Side-chain replacements in a nanobody against a winged helix-turn-helix protein

The target is a winged helix-turn-helix domain-containing protein from Nitrosomonadales.

Target sequence: MEKIKPISQRLRLLELVRLQPFTTLDARRMGIMNPAQRISELCKQGHPIDTIKTWRTDERGHAHYVAMYVWNPQQKRQGELWN

Starting nanobody, numbered sequentially rather than by an antibody scheme: EVQLVESGGGLVQTGDSLRLSCAASGSTSGIPTMAWFRQAPGKQRELVARVNDAGITFYADFAKVRFTISRDTAKQTVYLQMSSLRPEDTAVYYCAVVQNFQVYWGQGTQVTVSS

Predicted starting complex, target first:
């Protein structure tokens, strides 16, 4: 089994999140087993990624409360909205 | 693997229009997102627009008024209609698609807008 370095995982997730939202389940299908840590690292680098907790139904019909990651280039204004 | 071929770039004058095309071929099933990026000399590659398989679009602020993205799902081809071109639109334009949660890139097509 190939090991994928965290730098490569961050780049793959960054490329993807700019194009479409994805959940932690989707990232695990990519072989990225700790996507929350990779996204946290990208956010520390200044990338405007929102985390939205939401329900998703899997293929067996089970609902999961999962993180969904969304590109939001207006992110610095969101802190004002939460006040 | 999916292969991407961009076309439609060239040298044009300020105020002109161009239509870029990008055809996906090879293993083309399961392409939920197609997109255009651009990279001007000395700048980072930036998203221009994207469109999903339901036809829902997103545009960068600079592109909202002057550019239109569309896709032909049967041909797995994405287009970028660019209008009212300005010298600051000069860049290499790249097609991108998502397949199996991986991003694939075309080779790029040069757009040069003279004053």

Every structure and binding outcome described here is a computational prediction, not a measurement.

1. In the starting binder, which is the current lead, T33 rests against target L19 and hydrogen-bonds to target Q20, D53 has no stable contact, and F101 lies against target L16, D26 and M30. Would T33V+D53N+F101I likely compromise the binder's hold? Prediction: Unlikely; the hold probably stays about the same, and the replacements are not kept. V33 retains target L19 without the hydrogen bond, and I101 trades target L16 for R29. Binder V103 and W105 gain contacts with target L16 and E15 respectively, perhaps offsetting the losses.

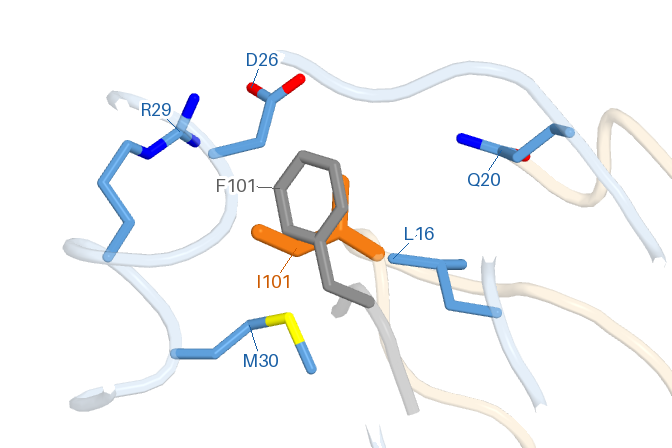
F101I near target L16, Q20, D26, R29 and M30, with the old side chain gray, the new one orange and target residues blue. Here and below, any dashes link polar atoms that lie close in one sampled model; the discussion ignores those that don't recur across predictions.

2. Binder A35, in CDR1, only grazes target L19. How does A35E affect the thermodynamic favourability of binding? Prediction: It goes down sharply, and the current lead stays. The mutant cannot be placed reliably on the target, so there are no new contacts to read. A longer, charged side chain probably sits poorly beside the target's nonpolar leucine.

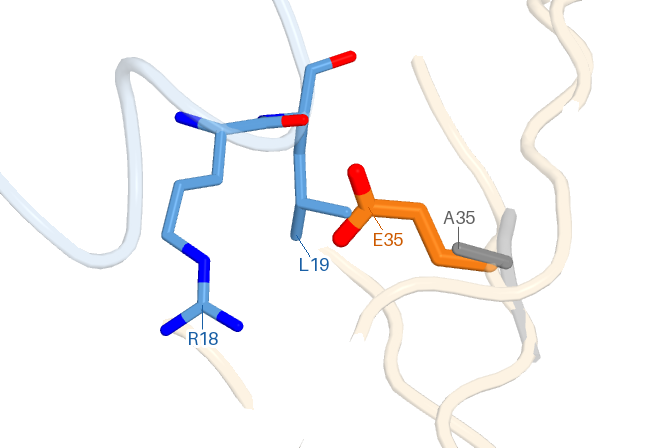
A35E, overlaid on the earlier design's pose, with target R18 and L19.

3. Binder T33 meets target L19 and Q20, while in CDR3, V98 touches target L16, L19 and Q20, and F101 touches target L16, D26 and M30. What does T33K+V98Y+F101K do to binding? Prediction: It greatly impairs binding. No dependable complex emerges. Two charges and a bulky ring may be too much for this largely hydrophobic patch, though no single replacement can be blamed.

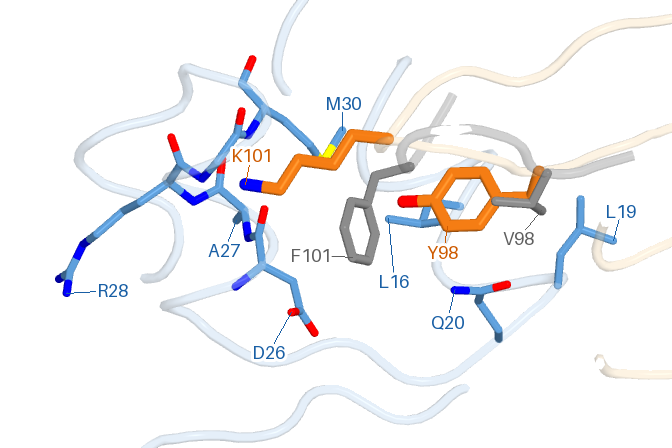
F101K and V98Y on the earlier design's pose, with target residues including L16, L19, Q20, D26 and M30.

4. Binder T57, in CDR2, makes no lasting contact with the target. Could you tell me whether T57I improves affinity? Prediction: No, the modelled affinity is about steady, and the current lead is retained. Isoleucine finds no lasting contact either, which suggests that extra hydrophobic surface does little at a position that does not engage the target.

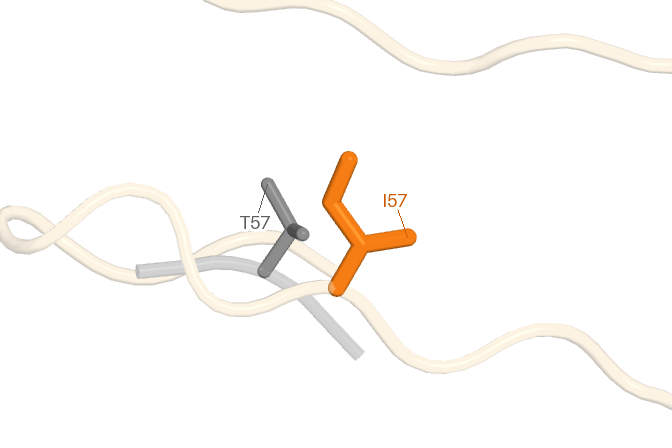
T57I, with no target residue near enough to be drawn.

5. The methyl group of binder A35 just reaches target L19. Should I prioritize A35V when choosing which binders to make? Prediction: No, deprioritize it; computed binding falls steeply. The mutant's placement on the target is uncertain. Since nonpolar valine fares badly here, as glutamate does, limited room is a likelier common explanation than charge.

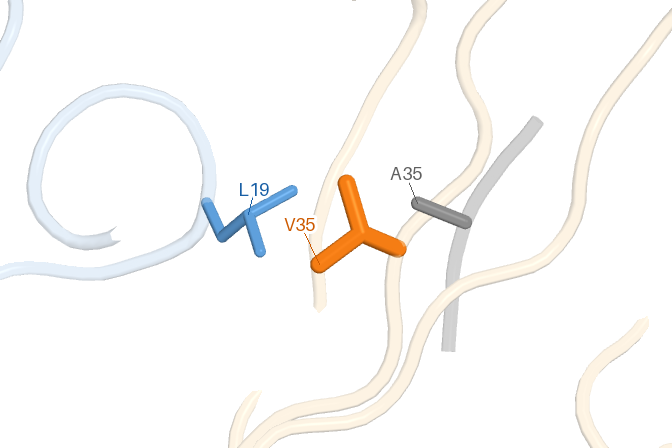
A35V beside target L19.

6. Binder R50, in CDR2, lies against target L19 and hydrogen-bonds to its backbone. Binder F58 and Q102 only brush target P73 and R12 respectively. How does binding shift, if at all, with R50F+F58L+Q102N? Prediction: It shifts far downward. No trustworthy bound arrangement is found. Phenylalanine's side chain cannot donate arginine's hydrogen bond, a plausible cause, although the other two replacements may contribute.

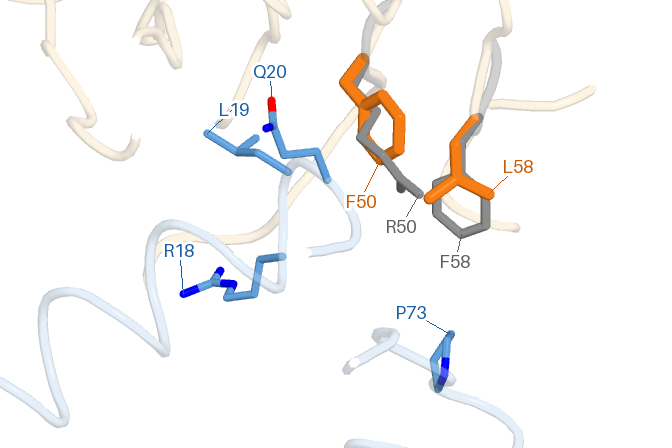
R50F and F58L, overlaid on the earlier design's pose, with target R18, L19, Q20 and P73.

7. Binder A96, at the base of CDR3, makes marginal contact with target L19. Would A96F likely compromise the binder's hold? Prediction: Yes, probably severely. The mutant has no well-defined position on the target. A phenyl ring in place of a small side chain may fill space that target L19 needs, or push neighbouring binder residues out of place.

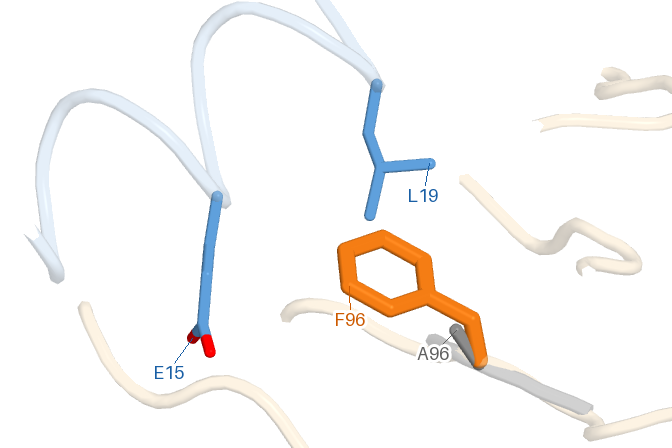
A96F on the earlier design's pose, with target E15 and L19.

8. Binder P32 skims target Q20, T33 engages target L19 and Q20, and V98 sits against both of these and target L16. How is the thermodynamic favourability of binding affected by P32E+T33D+V98T? Prediction: It goes down a long way. Without a credible complex, the cause is conjecture: two acids and a hydroxyl would be costly to strip of water near the target's leucines, and losing proline could loosen CDR1.

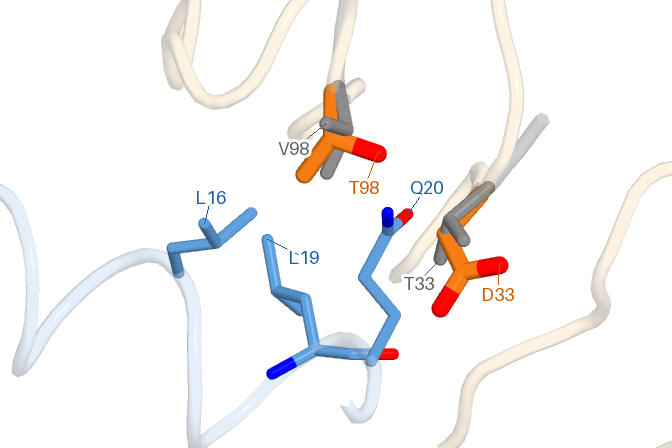
V98T and T33D, superimposed on the earlier design's pose, with target L16, L19 and Q20.

9. Binder T33 contacts target L19 and Q20, A35 lightly touches target L19, and V103 leans on target E15 and L19. What does T33S+A35V+V103T do to binding? Prediction: It impairs binding heavily. The bound geometry is unresolved. A35V is already damaging alone and could account for the result, so this mutant says little about the serine or threonine.

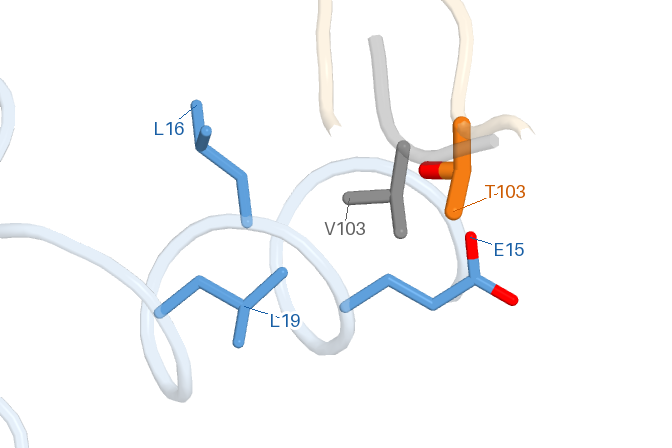
V103T on the earlier design's pose, with target E15, L16 and L19.

10. Binder V103, in CDR3, fits against target E15 and L19. Could you tell me whether V103L improves affinity? Prediction: No, the expected affinity drops greatly. No convincing binding mode appears. Both side chains are hydrophobic, so shape is the likely issue: leucine is longer and branches farther from the backbone, which may disturb how this loop settles on the target.

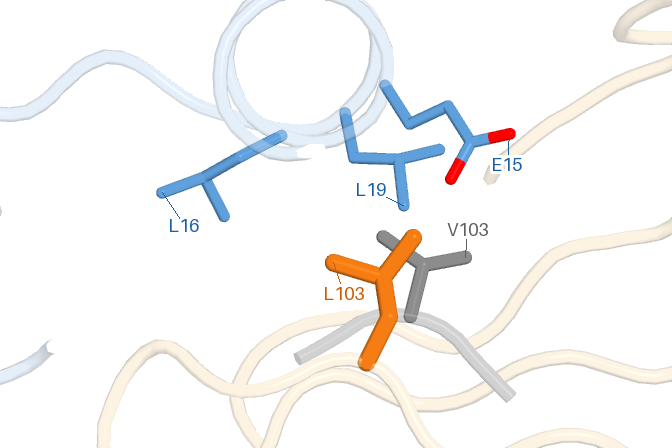
V103L with target E15, L16 and L19.

11. Binder T33 touches target L19 and forms a hydrogen bond with target Q20. Should T33E be a priority among the binders to make? Prediction: No; modelled binding falls far below that of the current lead. The mutant lacks a reliable placement. Glutamate could in principle accept a hydrogen bond from glutamine, but its length and charge probably suit the neighbouring target L19 poorly.

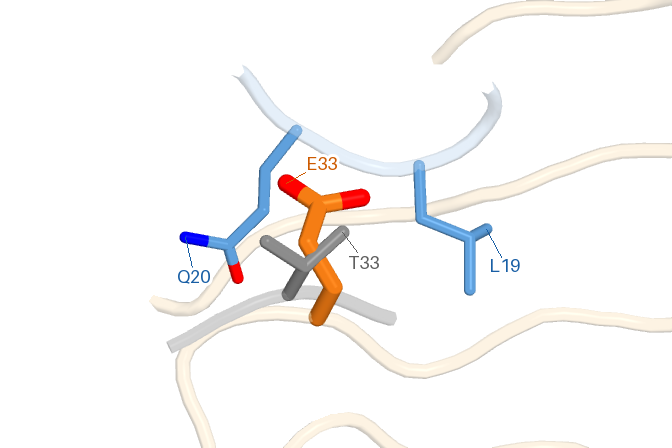
T33E with target L19 and Q20.

12. Binder R50 contacts target L19 and bonds to its backbone, A96 grazes that same leucine, and F101 covers target L16, D26 and M30. Can you say how binding shifts, if at all, with R50I+A96L+F101G? Prediction: It shifts strongly downward. No clear complex is available to inspect. A lost hydrogen bond, crowding at binder position 96 and removal of the aromatic ring are all possible causes, and this mutant cannot separate them.

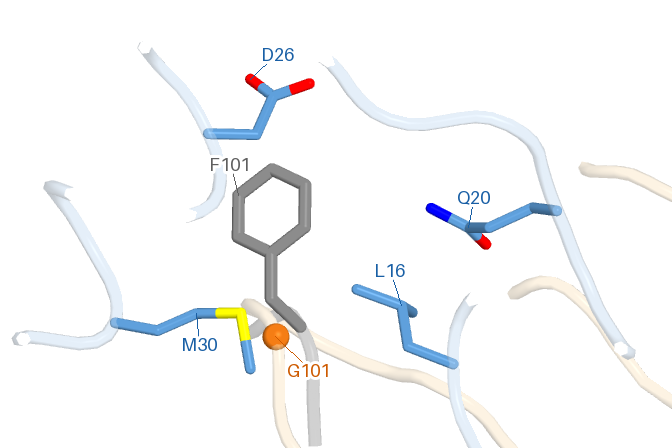
F101G, overlaid on the earlier design's pose, with target L16, Q20, D26 and M30.

13. Binder T33 meets target L19 and Q20, F101 meets target L16, D26 and M30, and V103 meets target E15 and L19. Would T33V+F101I+V103L likely compromise the binder's hold? Prediction: Yes, the hold probably weakens, and the current lead stands. V33 keeps target L19 and L103 keeps both its partners, but I101 reaches only target D26. Binder R50 loses its hydrogen bond to the target backbone. In exchange, binder A35 settles against target L19, while binder F37 touches target E15 and binder R45 forms a salt bridge with it. Comparison with mutant 1 points to V103L, although D53N also differs. Leucine can apparently be accommodated in this setting, perhaps at the cost of shifting the binder.

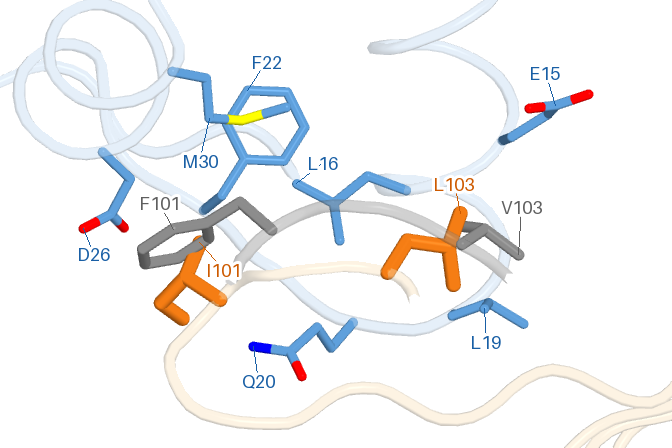
F101I and V103L with target E15, L16, L19, Q20, F22, D26 and M30.

14. Binder T33 engages target L19 and Q20, F58 just reaches target P73, and V103 rests on target E15 and L19. What happens to the thermodynamic favourability of binding with T33Y+F58Y+V103T? Prediction: It goes down drastically. The mutant finds no definite orientation on the target. Tyrosine at 33 may crowd target L19, and threonine at 103 would put a hydroxyl near it, but neither effect is isolated.

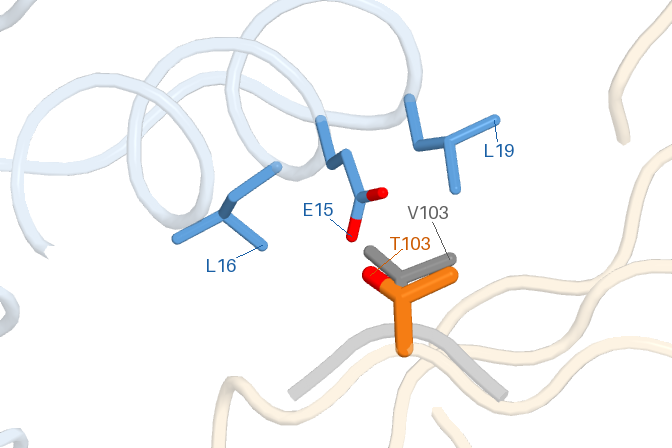
V103T, superimposed on the earlier design's pose, with target E15, L16 and L19.

15. Binder T33 touches target L19 and hydrogen-bonds to target Q20, F58 skims target P73, and F101 lies on target L16, D26 and M30. What does T33V+F58R+F101L do to binding? Prediction: It enhances binding, and this mutant becomes the current lead, with all three replacements carried forward. V33 keeps target L19 but not the hydrogen bond, and R58 has no stable partner. L101 retains all of phenylalanine's contacts and adds target R29. Binder L47 and W105 gain target W82 and E15 respectively, while binder V98 loses target Q20. Leucine may suit position 101 because it preserves the contact with target L16 that isoleucine gives up, but the credit cannot be assigned to one replacement.

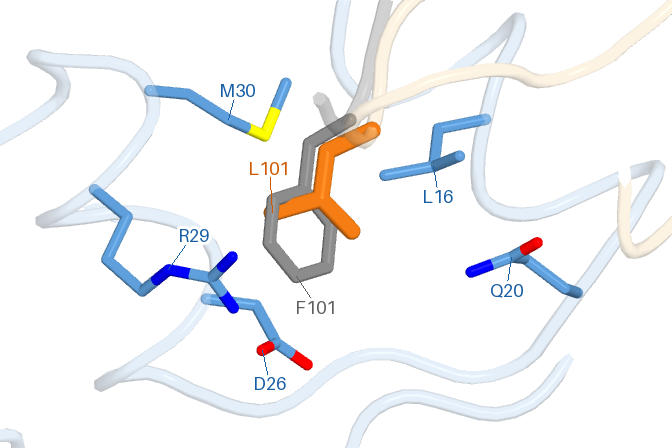
F101L with target L16, Q20, D26, R29 and M30.

16. In the current lead, binder R50 hydrogen-bonds to the backbone of target R18 and L19 and rests against the latter. Could you tell me whether R50K improves affinity? Prediction: Yes, the computed affinity improves, and this mutant becomes the current lead. K50 keeps those interactions and also lies against target W82, which binder L47 no longer touches. Binder D61 regains a hydrogen bond to target Q74 that is present in the starting design. Lysine preserves the positive charge and the ability to donate hydrogen bonds, and its smaller tip may fit better between the target backbone and the tryptophan.

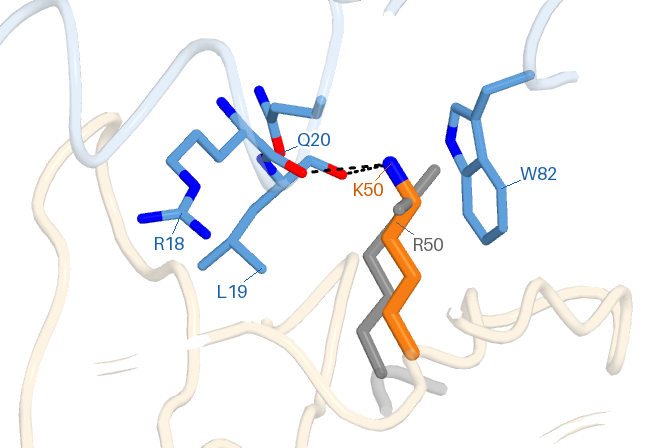
R50K with target R18, L19, Q20 and W82.

17. In the current lead, binder I56 brushes target W82, L101 touches target L16, D26 and M30, and V103 touches target E15 and L19. Should I prioritize I56H+L101I+V103P when choosing binders to make? Prediction: No, deprioritize it; expected binding falls sharply. H56 still only brushes target W82, I101 loses target L16, and P103 loses target L19. Binder A96 gains contact with that leucine, but binder V33 and K50 stop packing against it, and K50 loses its bond to the backbone of target R18. Proline may reshape CDR3 and unsettle the site, although the other replacements could share the blame.

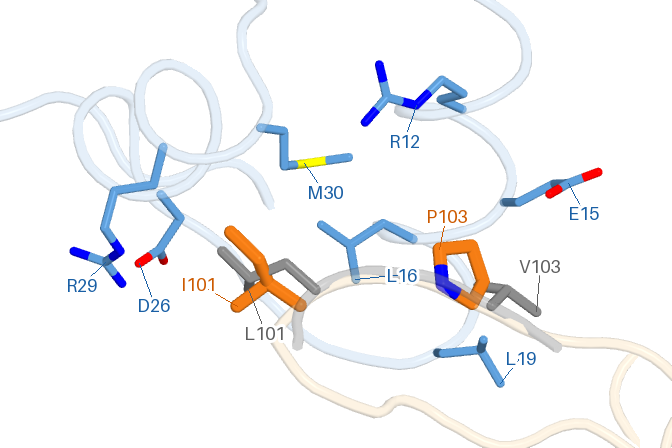
L101I and V103P with target R12, E15, L16, L19, D26, R29 and M30.

The best design overall is mutant 16, which carries T33V+R50K+F58R+F101L. It is predicted to bind far better than the starting nanobody, with moderate confidence in the modelled interface.

Final sequence: EVQLVESGGGLVQTGDSLRLSCAASGSTSGIPVMAWFRQAPGKQRELVAKVNDAGITRYADFAKVRFTISRDTAKQTVYLQMSSLRPEDTAVYYCAVVQNLQVYWGQGTQVTVSS

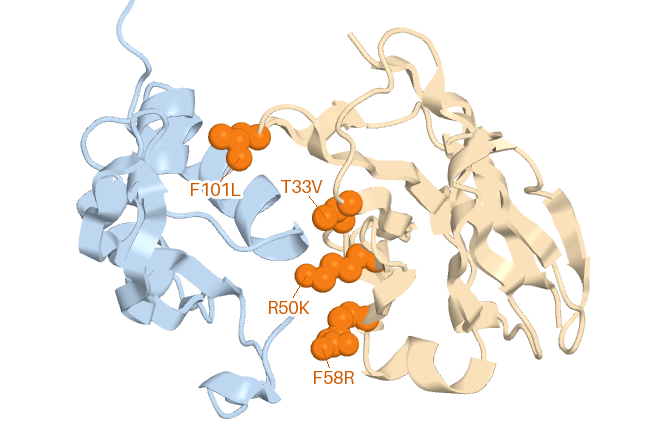
The whole final complex, with the target pale blue, the binder pale orange and the side chains that differ from the start as orange spheres.

The predictions favour a close-fitting, mostly nonpolar cradle around target L19, formed by binder V33, F37, V98 and V103 together with K50. Alanine is preferred at the neighbouring binder positions 35 and 96. Position 33 accepts a compact threonine or valine, so its hydrogen bond to target Q20 appears dispensable. Position 101 appears to want a hydrophobic side chain, such as leucine, that spans target L16, D26 and M30.

At binder position 50, the predictions favour a hydrogen-bond donor that reaches the backbone of target R18 and L19. Lysine in place of arginine is the only gain traced to a single replacement. Around this core, binder N52 and R58 join K50 against target W82 in the final model, binder D61 hydrogen-bonds to target Q74, and binder W105 both touches and hydrogen-bonds to target E15. The separate worth of these outer contacts is untested.

The predictions most clearly disfavour added bulk or negative charge near target L19: the binder replacements T33E, A35E, A35V, A96F and V103L are each very damaging alone. On weaker evidence, drawn only from combined replacements, they also argue against a nonpolar residue at binder position 50, tyrosine or threonine at 98, lysine or glycine at 101, and threonine or proline at 103.